Interviewer: The target is a bacterial ribonuclease H, an enzyme that cuts the RNA strand of RNA–DNA hybrids, and the binder is an 87-residue minibinder.

Target: MSKYVGFADGASSGNPGDAGIGIVIKEDGKEVLRVSKSIGVATNNVAEYMAIIKLLEMTDDLEIDEIEIFSDSELAVKQINGEYKINDEKLKELNAKVQSFRSITKFTVTHVGREKNSDADKLAKEGSKRGSKLHNV

Starting binder: MSAREYEEELEFAERLLRKGERLVESMEAGKEPEMPPVAAVWLDRAERGVRERAAAGVDPELVRLARESVALYAERLREGIRRAAAQ

In silico complex, binder last:
């Protein structure tokens, strides 16, 4: 059985601002998929959640049954793992969407330092800049 | 082959049909630029799964069903993947 690992990051040019997400999925240590995508205007925390949600959506599309997810958002990770209360109504909605995937995918979410999430961070920033270009041109 | 194993192989072929159809529709709609790369990964895994079952000696009729299930969508998937790579 193959081992799947996913890296997710969100970026925003302001809080809120033009935002993007970056995702890398690895199978047995080898990268099999990467995504860089604009998500319009969002806060940093919303972008971080949207990256994890998109990763889980793609995990389902690929019929991956089990995945370990890494994020450099301590807030999102601790909220998803039930260690932090969620007071923001938008983040409650996004957290509920993350939790809904537990019925179809076995997953964990683990915090890592930003330096260990650099590929996803670069992809997220690239995605956010594509949204900014659309507004300026 | 046990009845459970037979049902599992039928379910494999059924999943290939459902997922292949969904991926073709999503990719041909052209609204999600990440779908051609996702479809490419899925197709490689699906074809690998069929080959592994044949090598493992799964009932030839069930292997044929799975192979045909992938084949139904494979050309349209490859066309969309190729078009996206040319952009």
């Amino acid at each position: 059985m193959s081992k799947y690992v996913g890296f997710a990051d969100g970026a925003s040019s302001g809080n809120p601002g033009d935002a993007g997400i970056g995702i890398v999925i690895k199978e047995d240590g080898k990268e099999v998929l990467r995504v860089s995508k604009s998500i319009g205007v969002a806060t940093n925390n919303v972008a971080e959640y949207m990256a994890i949600i998109k990763l889980l959506e793609m995990t389902d599309d690929l019929e991956i049954d089990e995945i370990e997810i890494f994020s450099d958002s301590e807030l999102a990770v601790k909220q998803i793992n039930g260690e932090y209360k969620i007071n923001d109504e938008k983040l409650k909605e996004l957290n509920a969407k993350v939790q809904s995937f537990r019925s179809i995918t076995k997953f964990t979410v683990t915090h890592v330092g930003r330096e260990k999430n650099s590929d996803a961070d670069k992809l997220a920033k690239e995605g956010s800049k594509r949204g900014s270009k659309l507004h300026n041109v | 082959m046990s009845a459970r194993e037979y049902e599992e192989e039928l379910e494999f072929a059924e999943r290939l049909l459902r997922k292949g159809e969904r991926l073709v529709e999503s990719m041909e709609a052209g609204k999600e630029p990440e779908m051609p790369p996702v479809a490419a990964v899925w197709l490689d895994r699906a074809e690998r799964g069929v080959r592994e079952r044949a090598a493992a000696g799964v009932d030839p009729e069930l292997v044929r069903l799975a192979r045909e299930s992938v084949a139904l969508y494979a050309e349209r998937l490859r066309e969309g993947i190729r078009r996206a790579a040319a952009q």

What is the site like?

Designer: It spans a helix, neighbouring strands and loops. Target L33, M58 and L62 offer hydrophobic surface, E27, D60, D61 and E63 are acidic, and K37 and K54 are basic. All structures and outcomes here are model predictions, so experiments could show something different.

Interviewer: Each mutant alters the incumbent, the best binder so far. Take E to G at position 34 and R to T at 45, in helix 2. E34 salt-bridges target K37 and K54, while R45 bonds to target Y4, E27 and the L62 backbone. Is the interaction likely to be reinforced?

Designer: No, likely badly undermined, with no reliable pose emerging. Glycine has no side chain and threonine lacks arginine's reach and charge, so both sets of bonds probably go.

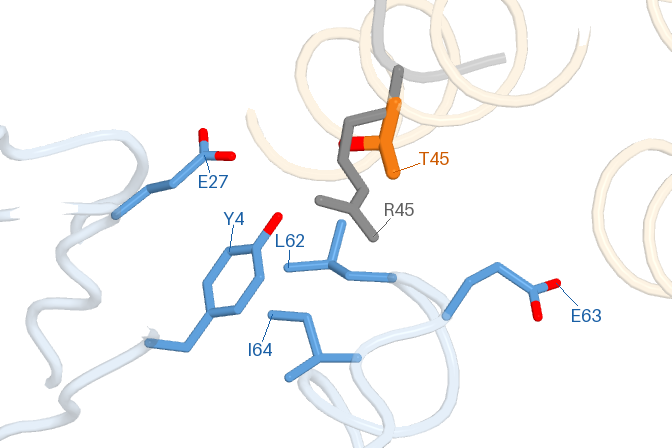
R to T at position 45 near target Y4, E27 and L62, with the old side chain gray, the new one orange and target residues blue. These views use one predicted model apiece and draw its polar contacts as dashes; the text follows the consensus of the predictions, so the two can differ.

Interviewer: Consider Y to R at position 6, W to R at 42 and L to I at 77. Only W42, in helix 2, meets the target, grazing D61, L62 and E63. What does this do to affinity?

Designer: It lowers predicted affinity sharply, and the binder finds no settled placement. A charge beside hydrophobic target L62 may be costly, though the changes aren't separated.

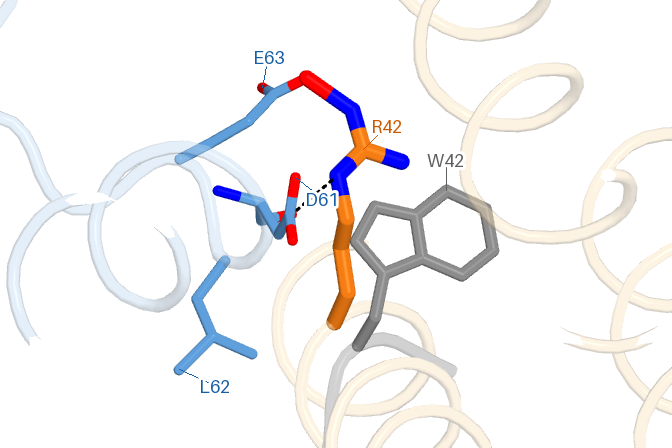
W to R at position 42 near target D61, L62 and E63.

Interviewer: Is R to N at position 22, in helix 1, with R to H at 48, in helix 2, an improvement? The arginines pair with target D61 and E27 respectively.

Designer: No, a predicted step backward. Neither replacement keeps a lasting contact, presumably because short, largely neutral side chains cannot sustain those salt bridges.

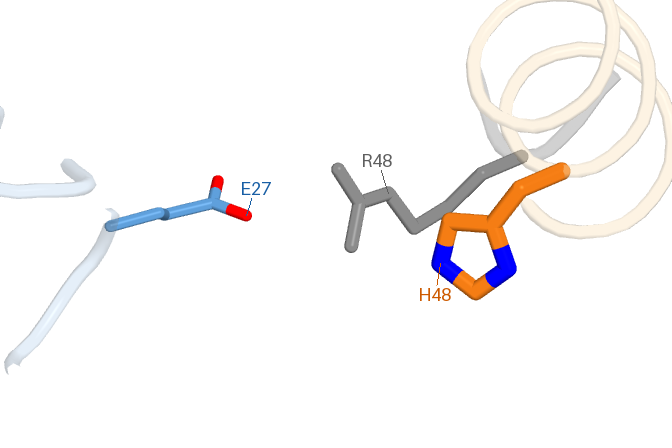
R to H at position 48 near target E27.

Interviewer: Try P to R at position 37, W to L at 42 and Y to M at 73. P37, in helix 2, brushes target L33, W42 grazes the L62 area, and Y73, in helix 3, makes no regular contact. Better, worse or the same?

Designer: Better, by prediction, so this becomes the incumbent. R37 rests on target L33 and hydrogen-bonds to the R34 backbone, L42 packs against target L62, and M73 stays clear. Binder R45 trades its bridge to target E27 for a bond to the E63 backbone. Closer hydrophobic packing plausibly helps, but the credit is shared.

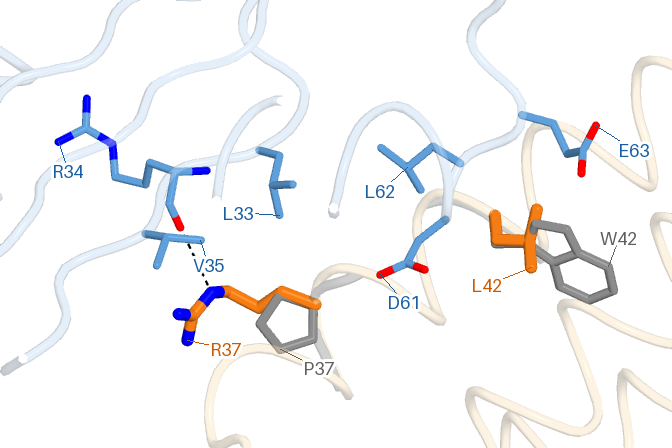
W to L at position 42 and P to R at 37 near target L33, R34 and L62.

Interviewer: Would L to A at position 23, R to Y at 45 and R to S at 48 outcompete the incumbent? L23, in helix 1, leans on target D61, R45 bonds to target Y4 and the L62 and E63 backbone, and R48 pairs with target E27.

Designer: No, it would plausibly lose by a wide margin, and its pose is uncertain. Removing two arginines beside acidic surface is the likely trouble, perhaps along with alanine's reduced packing.

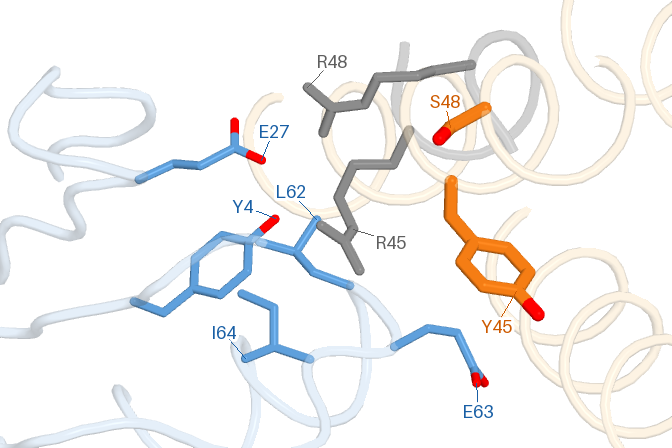
R to Y at position 45 and R to S at 48, overlaid on the incumbent's pose, near target Y4, E27 and L62.

Interviewer: Now R to H at position 15, E to D at 32 and L to S at 42. R15, in helix 1, bridges to target E63, loop residue E32 skims target K54, and L42 covers target L62. Is the interaction reinforced?

Designer: No, likely severely weakened, leaving no trustworthy pose. Aspartate keeps its charge, so I suspect the lost arginine or the small, polar serine facing target L62.

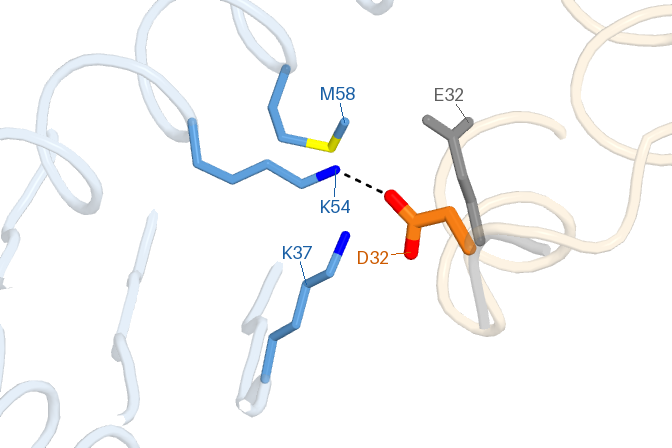
E to D at position 32 near target K37, K54 and M58.

Interviewer: Tell me what Y to R at position 6 and S to K at 26 do to affinity. Both sit in helix 1 without stable target contact.

Designer: They raise predicted affinity and are carried forward. K26 forms a salt bridge with target D61, while R6 still touches nothing consistently. Lysine's reach and charge offer the likelier explanation, although neither change appears alone.

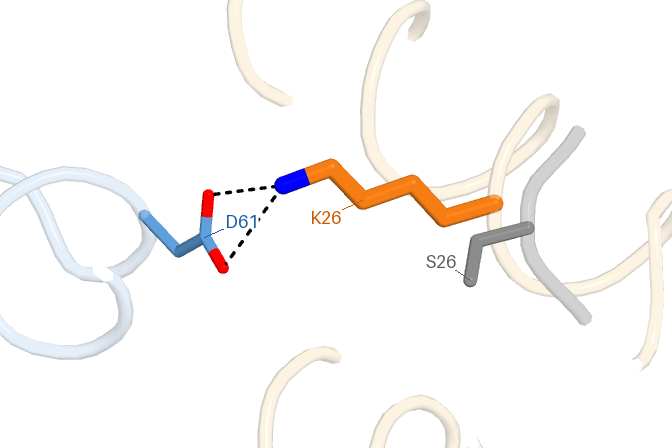
S to K at position 26 near target D61.

Interviewer: Is L to F at position 23, E to K at 32, L to F at 42 and R to K at 48 an improvement? The old residues meet target D61, K54, L62 and E27, in that order.

Designer: No, a large predicted step backward, without a convincing pose. K32 would put positive charge beside target K54 where a salt bridge stood, and the phenylalanines may crowd the interface.

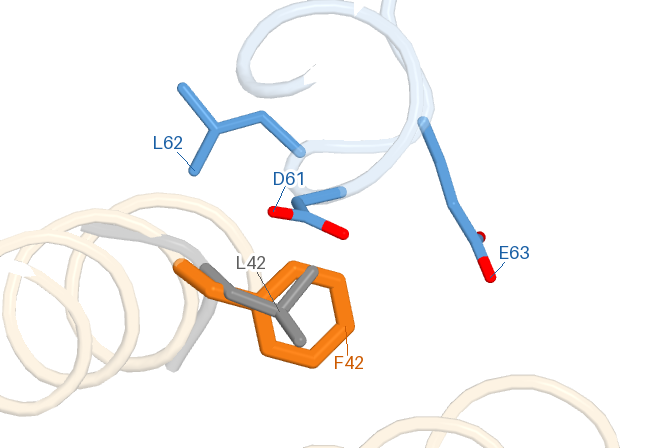
L to F at position 42 near target D61, L62 and E63.

Interviewer: Take K to H at position 19, L to F at 23, M to V at 35 and R to S at 48. K19, in helix 1, bridges target D60 and E63 and bonds to the D60 backbone. L23 touches target D61, M35 in helix 2 skims target K54 and D61, and R48 pairs with target E27. Better, worse or the same?

Designer: Much worse in the prediction, which cannot place the binder with confidence. Losing two positive partners for the target's acids could account for that.

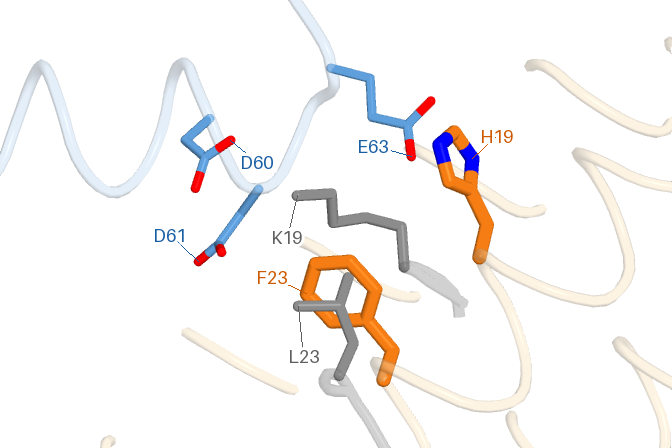
K to H at position 19 and L to F at 23 near target D60, D61 and E63.

Interviewer: Would K to L at position 19, E to K at 34, R to Y at 45 and R to K at 48 outcompete the incumbent? The originals engage target D60 and E63, K37 and K54, Y4 and L62, and E27 respectively.

Designer: No, it is expected to lose heavily, and no dependable pose appears. Leucine cannot form salt bridges, and K34 would face two target lysines. With so much altered, the mild swap at 48 can't be judged.

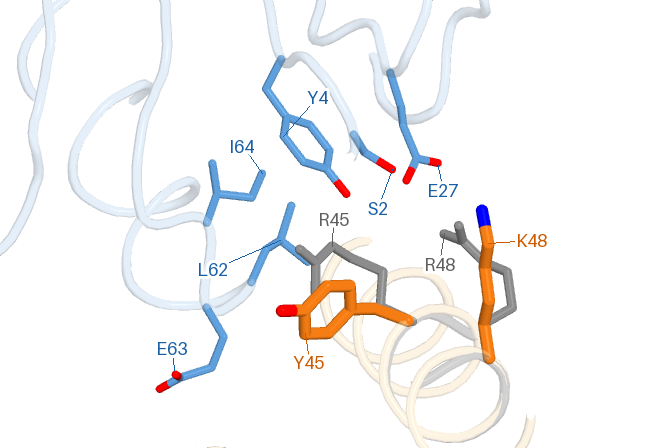
R to Y at position 45 and R to K at 48, overlaid on the incumbent's pose, near target Y4, E27 and L62.

Interviewer: Consider K to E at position 19, K to V at 26, E to N at 32 and E to R at 34. The lysines pair with target D60, E63 and D61, the glutamates with target K37 and K54. Is the interaction reinforced?

Designer: No, likely greatly undermined, and the pose is unresolved. Two charges vanish and two reverse, probably turning attraction into repulsion at both patches.

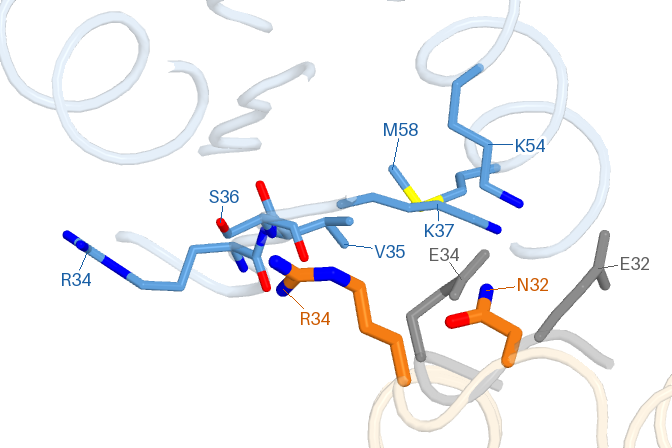
E to R at position 34 and E to N at 32, overlaid on the incumbent's pose, near target V35, K37 and K54.

Interviewer: What happens to affinity with G to E at position 49, in helix 2, plus A to Q at 66 and L to V at 77, in helix 3? None has a persistent target contact.

Designer: Predicted affinity falls. The replacements also stay off the target, yet binder K19 loses its grip on target D60 and D61, and binder E32 nears the like charge of D61, despite some new packing nearby. The effect seems indirect, and the contacts don't reveal which change causes it.

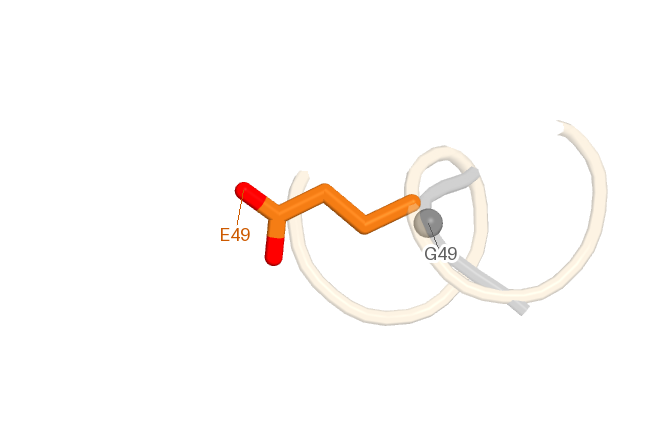
G to E at position 49, with the old binder laid onto the new pose and no target residue close enough to draw.

Interviewer: Is K to E at position 26, V to I at 38, L to W at 42 and M to Y at 73 an improvement? K26 bridges target D61, V38 in helix 2 nestles against target L33, M58 and L62, L42 covers L62, and M73 is off the interface.

Designer: No, a major predicted setback. E26 loses the bridge, I38 keeps only target M58, W42 still meets target L62, and Y73 remains clear. Binder K19 loses both salt bridges and L23 its packing, though E32 gains a bridge to target K37. Charge repulsion and extra bulk may be displacing helix 1.

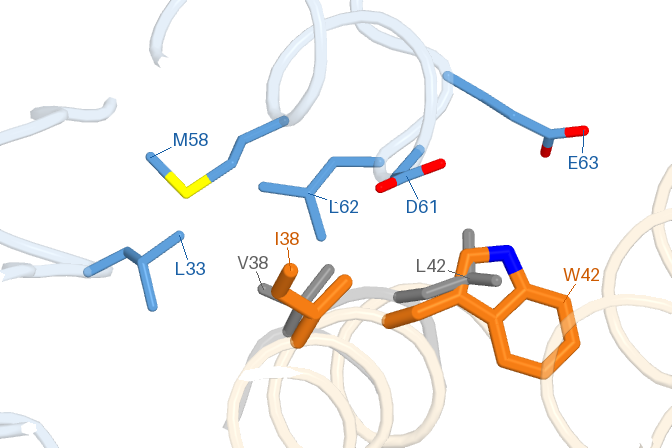
V to I at position 38 and L to W at 42 near target L33, M58 and L62.

Interviewer: Try R to Y at position 15, K to R at 19 and E to R at 34. R15 pairs with target E63, K19 with target D60 and E63, and E34 with target K37 and K54. Better, worse or the same?

Designer: Far worse by prediction, with no credible pose. Position 19 stays positive, so I suspect the reversed charge at 34, perhaps with the lost bridge at 15.

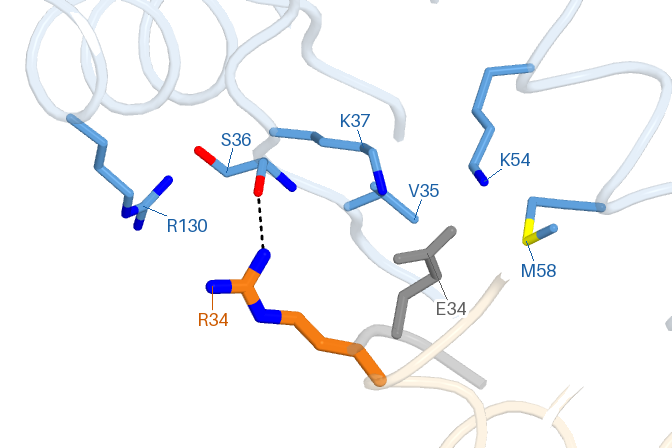
E to R at position 34 near target V35, K37 and K54.

Interviewer: Would E to D at position 32, A to Q at 66, S to A at 69 and L to R at 72 outcompete the incumbent? E32 bridges target K54, and the others, in helix 3, lack regular target contacts.

Designer: Yes, plausibly it would, and it takes over. D32 bridges both target K37 and K54, while the other three stay clear. Binder L42 adds packing on target E63 and R45 on Y4, though E34 and V38 each lose some. The shorter acid may sit better between the lysines, but helix 3 could contribute. D32 and Q66 each appeared in a losing mutant, so a group's result doesn't settle each member's worth.

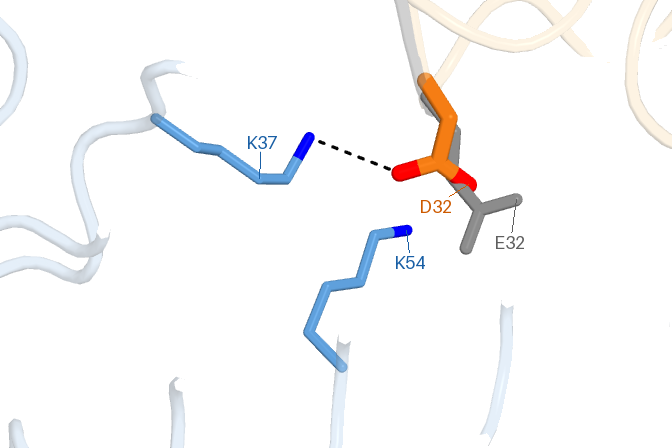
E to D at position 32 near target K37 and K54.

Interviewer: Take K to T at position 19, M to I at 35 and L to V at 77. K19 holds target D60, D61 and E63, M35 grazes target D61, and L77 is off the interface. Is the interaction reinforced?

Designer: No, likely much weakened. T19 touches only target E63, with a hydrogen bond, I35 still grazes target D61, and V77 stays clear. Binder V38 regains target M58, but that probably cannot offset the lost salt bridges.

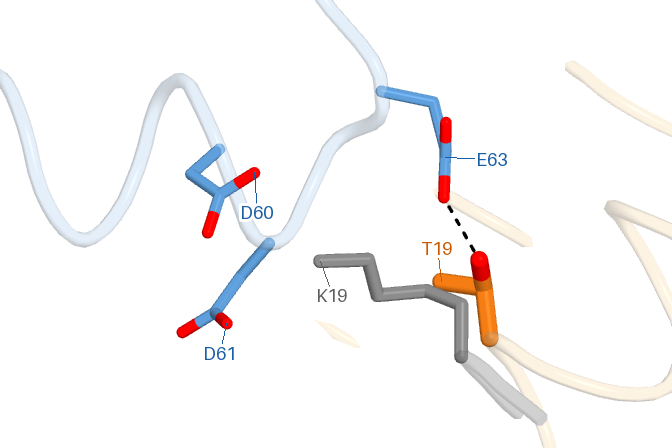
K to T at position 19 near target D60, D61 and E63.

Interviewer: Which design comes out best overall?

Designer: The incumbent carrying R6, K26, D32, R37, L42, Q66, A69, R72 and M73. It is predicted to bind far better than the start, with a confidently modelled interface.

Final binder: MSAREREEELEFAERLLRKGERLVEKMEAGKDPEMPRVAAVLLDRAERGVRERAAAGVDPELVRLQREAVARMAERLREGIRRAAAQ

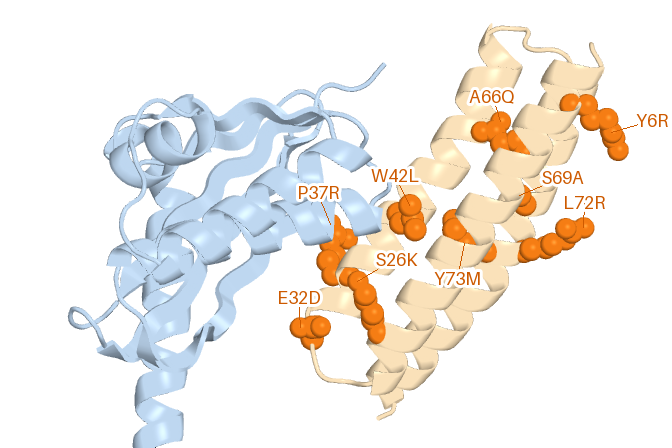
The whole final complex, with the target pale blue, the binder pale orange and side chains that differ from the start as orange spheres.

Interviewer: What does this target want from a binder?

Designer: The predictions favor matched charges around a hydrophobic centre. Lysines at binder positions 19 and 26 serve target D60, D61 and E63, with L23 resting on D61. Acids at 32 and 34 meet target K37 and K54. Binder V38, V41 and L42 cover target V32, L33 and L62. Long arginines complete the interface: R37 reaches the target V32 backbone, R45 target Y4 and the L62 backbone, and R48 target E27.

The predictions disfavor reversing or removing those charges, making position 42 polar, and adding bulk at the centre, though each lesson comes from combined changes. Even positions away from the target need care, since changing them can disturb the modelled interface.